# A minibinder at the helical face of an actinomycete ATP-binding protein

A tryptophan projects from one helix of the target, an ATP-binding protein from Actinomycetes, beside a stretch rich in arginine and histidine. The starting 65-residue minibinder meets this surface mainly through two helices, with a smaller contribution from its third strand.

Target sequence: MVLYVVTGPPASGKTTYVQAHATPGAVVIDWDALATALTAGPGDSHRHPRPVQQVAHRARRAAIREGLRQSRGHDVWVVHSAPCPEAMAEYQAHGAHVITIDPGQDVVLARCEQLRPPASRDAALRWYAQRDTPPHPTMRVQSDITLSNDHGSRDW

Starting binder sequence: RRLTADELEDFRDLAREYARHFFGAGVPITVELSPDRRYYEIRTPDGDVLYVPEELYDVLIKFLA

In silico complex, binder last:
Amino acid sequence: MVLYVVTGPPASGKTTYVQAHATPGAVVIDWDALATALTAGPGDSHRHPRPVQQVAHRARRAAIREGLRQSRGHDVWVVHSAPCPEAMAEYQAHGAHVITIDPGQDVVLARCEQLRPPASRDAALRWYAQRDTPPHPTMRVQSDITLSNDHGSRDW
Amino acid sequence: RRLTADELEDFRDLAREYARHFFGAGVPITVELSPDRRYYEIRTPDGDVLYVPEELYDVLIKFLA
């Protein structure tokens, strides 16, 4: 049985890809799906109340932990936009098939503006920027990493 | 609008997770809430600092999920 990790920026089509390829009975771990399931009444698949976001975030972490254990005996799909190097290493240690969904930055940004909350566009920009900037043990904090308040007397 | 204490606790986890995109696996980090409770400071032993302001909460949920 296989662990699949589907990566890509917001609005890239990760959920659509999973729904088209997962066999019936596969475990699918997707933050937006979890948040929707945790919402009473009608919801928006991409706009969730803050308490739902918090619960979904923790529920997703637990689901991934158990999903990795279950992947030996079942198909498990994890939707994870931008795994950090540690997370990716853990997925690979479980034999993950990593699939990246990226229709291109212009397409993604247009979809975010048309279909998603404003935070999704900013997250997409960070996804593309991060892809070109690998982790470094001595990386300095740059003022352009801090989005607000200019707390920086720091010029790193 | 300001994050509540519970929201800040969850934001700590998001900020730590986000920092791993900048600092390599195995690099020790400390995560400290600022005195005014508006941001987390993430520091390495080599003196690198990442500031993660509370305004990033919604962005990081989308980026990290």

All structures and changes in binding described here come from computation, and none from measurement. Each variant adds mutations to the best binder so far, the incumbent, and is compared with it.

## The two binder helices

Variant 1 combines D10P and E17K in helix 1 with I61K in helix 2, and predicted binding is greatly reduced. No reliable complex emerges. In the incumbent, D10 hydrogen-bonds to target Q54 and pairs with target R58, while I61 rests against target W31 and H57. Proline may distort the helix, and both lysines bring positive charge toward a basic surface.

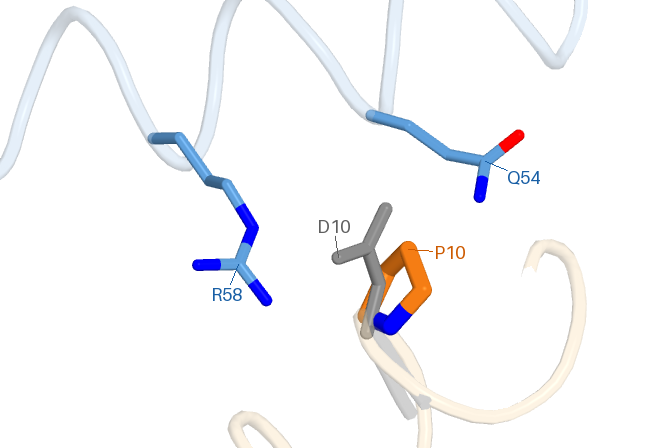
D10P beside target Q54 and R58, overlaid on the incumbent's pose, with the old side chain gray, the new one orange and target residues blue. Each close-up shows one of several predicted models, with close polar atoms joined by dashes; some don't hold up in repeat predictions, and the text doesn't count them.

Variant 2, with F22V, D46T and K62Y, is expected to be a weaker binder. In helix 2, K62 forms a salt bridge with target D32 and a hydrogen bond to the target H46 backbone; tyrosine trades these for contact with target P117, A119 and S120. The smaller V22, in helix 1, no longer reaches target I145. Loop position 46 has no lasting contact either way.

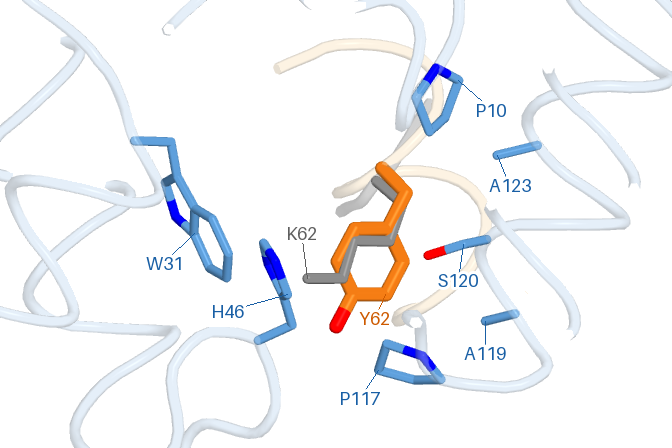
K62Y among target W31, H46, P117, A119 and S120.

Variant 3 carries E7D, K62A and L64D, and predicted binding is essentially unchanged. D7, in helix 1, keeps the salt bridge to target R50 and hydrogen-bonds to target Q54. Alanine gives up the polar contacts of K62, whereas D64, at the end of helix 2, gains a salt bridge to target R60. Gains and losses may cancel, and the starting design remains the incumbent.

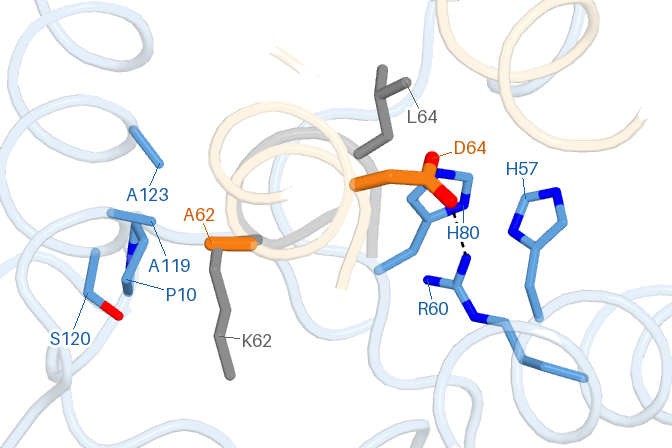
K62A and L64D near target R60, H80, A119 and S120.

The combination of G24V, D58Q and F63T in variant 4 is predicted to be severely damaging. Its placement is uncertain, but the incumbent shows what is at stake in helix 2. F63 nestles among target A82, A123, R126, W127 and Q130, a space threonine probably cannot fill, and glutamine lacks the charge that pairs D58 with target R50. G24 lies in a loop without stable target contact.

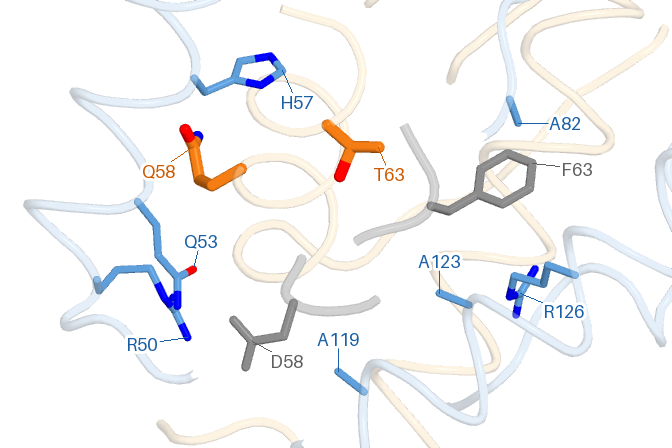
F63T and D58Q on the incumbent's pose, with target R50, A82, A123 and R126.

Variant 5 introduces R20N and L64Y and ranks far lower, with no dependable binding mode. R20, in helix 1, lies along target C84 and pairs with target E86, which a short, neutral asparagine is unlikely to reproduce. The L64 backbone hydrogen-bonds to target H80, where a bulky ring might cause crowding.

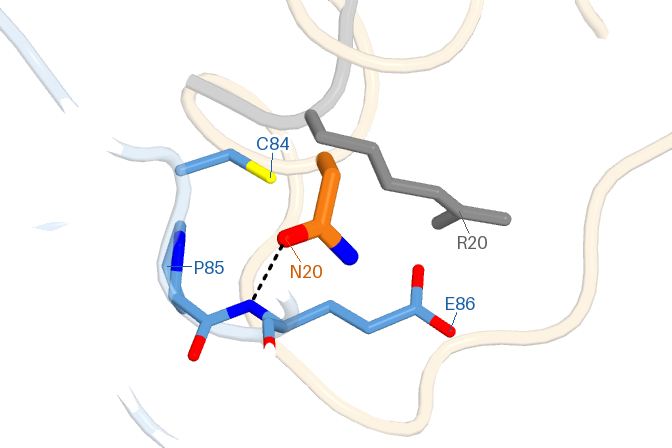
R20N near target C84, P85 and E86.

With L14Q and G47V, variant 6 is markedly inferior by the score. The model cannot place it with confidence. Glutamine makes the helix 1 contact between L14 and target H57 more polar. G47, in strand 3, has no persistent target contact, so any cost there may come from straining the binder's fold.

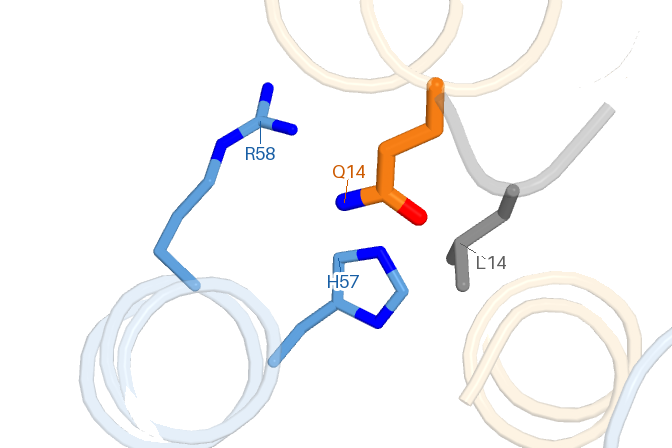
L14Q beside target H57 and R58.

## Strand 3 and the arginine-rich patch

Variant 7 pairs D10V with Y51R and is expected to be a stronger binder. V10 gives up the hydrogen bond to target Q54 and the salt bridge to target R58, and instead sits against target Q54 and H57. Nearby, binder D13 and E17 gain hydrogen bonds to target H57 and H80, respectively. In strand 3, Y51 only grazes target V141, and R51 finds no regular partner. The contacts suggest a better seating of helix 1, though neither mutation is tested alone. This variant becomes the incumbent.

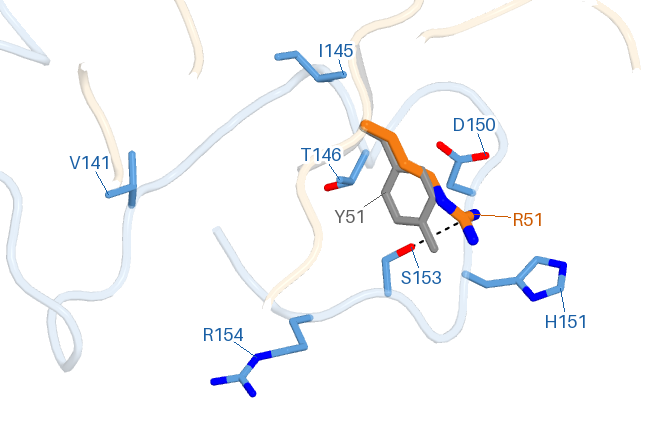
Y51R near target V141, I145, T146 and R154.

Predicted binding is sharply reduced in variant 8, which changes helix 1 through E7V, E17D and F22V. V7 loses the salt bridge to target R50, the shorter D17 loses the hydrogen bond to target H80, and V22 leaves target W156, which F22 contacts in this incumbent. The binder also shifts, bringing its R16 close to the like charge of target R61.

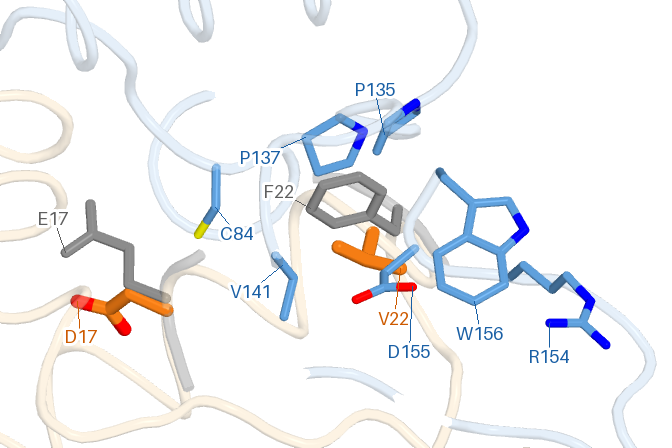
F22V and E17D with target C84, P135 and W156.

Variant 9 contains E7K, R51M and D58E and ranks much lower, without a credible docked structure. Binder E7 and D58 both pair with target R50. Lysine reverses the first charge, probably creating repulsion, while glutamate keeps the second but changes its reach. R51 has no sustained contact to lose.

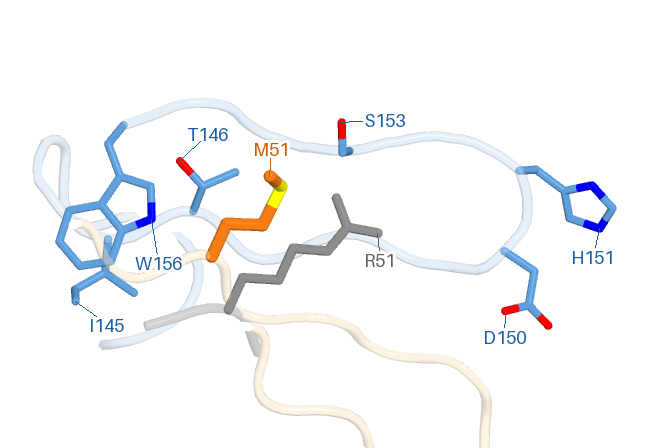
R51M near target I145, T146, D150 and W156.

The conservative pair E7D and K62R, in variant 10, is predicted to be damaging. Unlike in variant 3, D7 disengages from target R50, so the shorter acid seems to depend on its context. R62 keeps the hydrogen bond to the target H46 backbone and adds contact with target W31 and a hydrogen bond to target S120, but loses the salt bridge to target D32. The binder's L64 backbone also releases target R60.

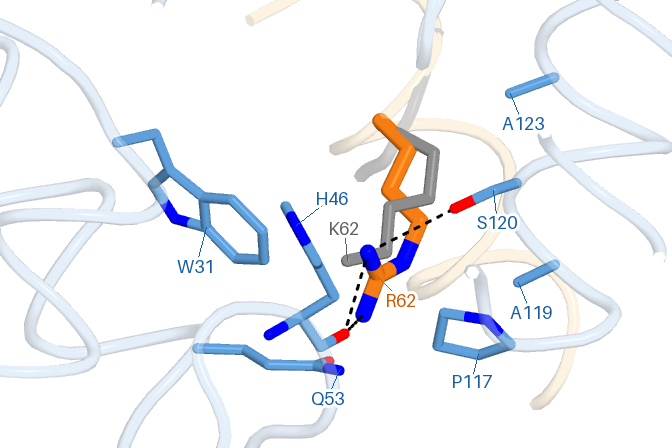
K62R among target W31, H46, A119 and S120.

Variant 11 brings together R1Q, D48R and L64D, and predicted binding is improved. Glutamine removes an N-terminal positive charge from the vicinity of target R50. In strand 3, where D48 has no steady partner, R48 reaches the backbone of target M139. D64 again forms a salt bridge with target R60, although the backbone bond to target H80 is lost. Binder H21 gains a hydrogen bond to target Q130, while E17 loses its own to target H80. Better charge matching is a plausible explanation, but the credit cannot be divided. All three mutations pass into the new incumbent.

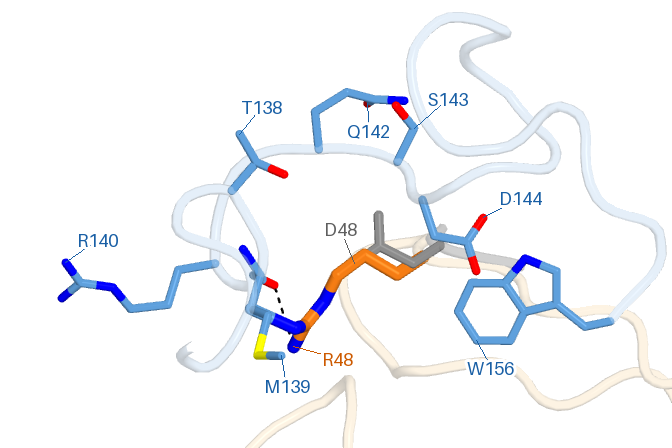
D48R beside target T138, M139 and R140.

## Around the target's tryptophans and helix-flanking loops

Variant 12, with H21N and I61R, is expected to be a far weaker binder. No well-defined complex is obtained. In helix 1, H21 fits against target A82, C84 and Q130, hydrogen-bonding to the A82 backbone and to Q130. Asparagine can hydrogen-bond but lacks the ring, and arginine places a charge where I61 offers a nonpolar surface to target W31.

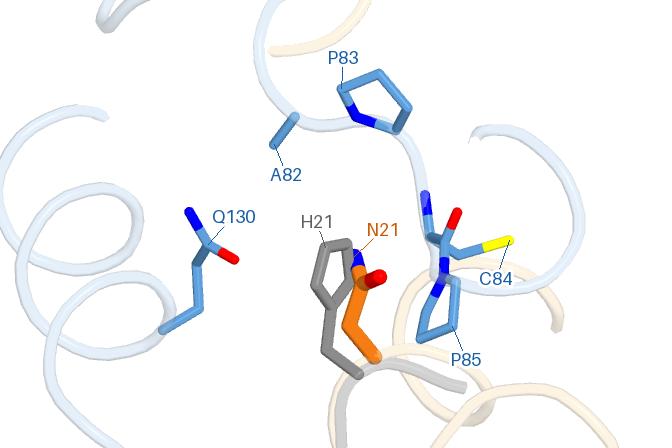
H21N on the incumbent's pose, with target A82, P83, C84 and Q130.

L14M, E17H and V52P make up variant 13, which ranks far lower and has no trustworthy pose. In this incumbent, L14 and E17 merely brush target H57 and C84, respectively, whereas V52 lies against target W156. Proline removes a backbone hydrogen-bond donor from strand 3 and may disturb both the sheet and that contact.

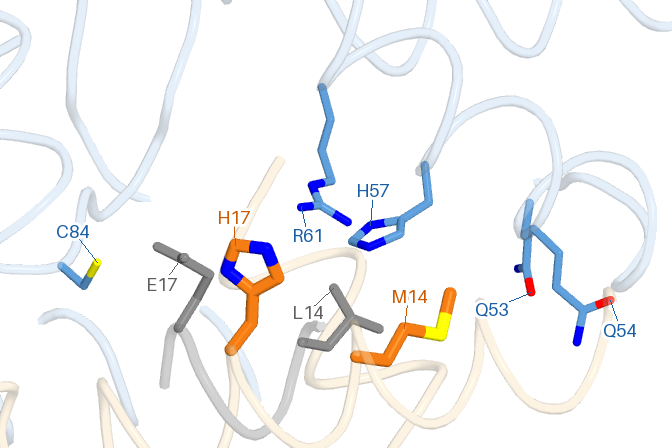
L14M and E17H near target Q54, H57, R61 and C84.

Variant 14 combines L14Y, D46I and I61L and is greatly inferior by the score. Its orientation is unresolved. L14 and D46 make only glancing contacts, the latter with target M139 to V141, and leucine preserves the nonpolar character of I61 facing target W31. The interface offers little explanation; altered side-chain shape or packing within the binder may matter.

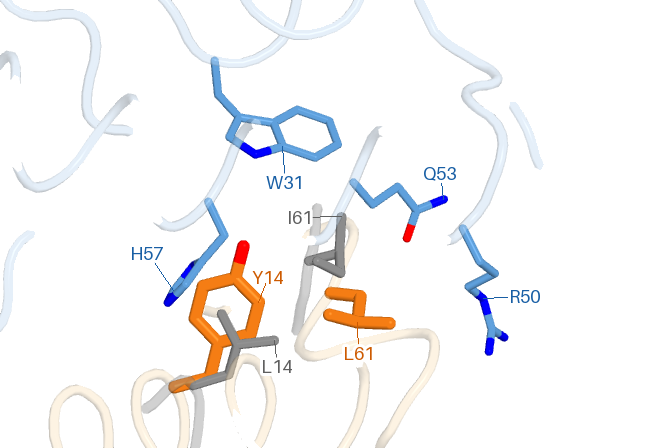
I61L and L14Y on the incumbent's pose, with target W31, R50, Q53 and H57.

In variant 15, F23Y and I61K are together predicted to be highly damaging. Position 23, in helix 1, has no stable target contact with either ring. K61 abandons target W31, the binder moves, and its D13 loses target H57 and the salt bridge to target R61. Lost nonpolar contact is a likely cause, although the added hydroxyl could also disturb the fold.

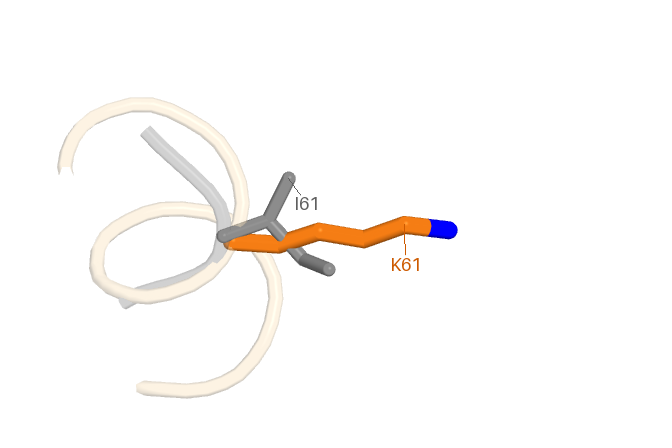
I61K with the incumbent laid onto the variant's pose, where no target residue is near enough to draw.

Variant 16 carries E7I, R20D and A65G, and predicted binding is heavily reduced. The modelled placement is again unreliable. Isoleucine cannot pair with target R50, and D20 puts an acid opposite target E86. Glycine removes the terminal methyl group that meets target W31 and may loosen the backbone bonds to target S81.

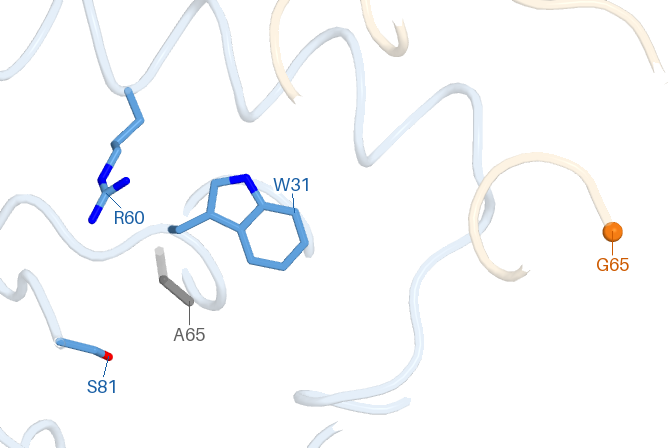
A65G on the incumbent's pose, with target W31, R60 and S81.

## The interface as a whole

The best design is variant 11, carrying R1Q, D10V, D48R, Y51R and L64D. It ranks higher than the start and has a confidently predicted interface.

Final binder sequence: QRLTADELEVFRDLAREYARHFFGAGVPITVELSPDRRYYEIRTPDGRVLRVPEELYDVLIKFDA

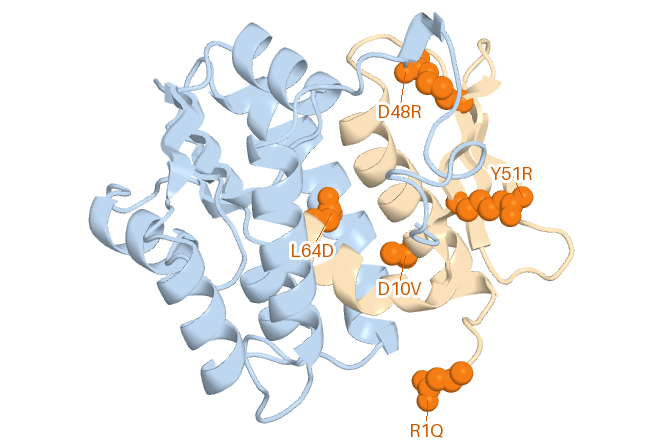
The final complex, with the target pale blue, the binder pale orange and side chains that differ from the start shown as orange spheres.

Since every variant changes several positions, preferences at single positions remain inferences. The predictions favor acids opposite the target's arginines: binder E7 and D58 for R50, D13 for R61, and D64 for R60. Binder R20 supplies the opposite charge for target E86, K62 reaches the target H46 backbone, and R48 reaches that of target M139. Not every salt bridge appears necessary, as valine at binder position 10 sits well against target Q54 and H57.

The predictions also favor keeping shaped, largely nonpolar contacts: binder I61 and A65 against target W31, F63 beside target R126 and W127, and F22 and V52 around target W156. Binder H21 provides both a ring and hydrogen bonds between target A82 and Q130. They disfavor positive charge near target R50 or at binder position 61, smaller side chains at binder positions 21, 22 and 63, and proline within helix 1 or strand 3. Every variant replacing binder L14, E17 or I61 ranks far lower, so even conservative changes there deserve caution.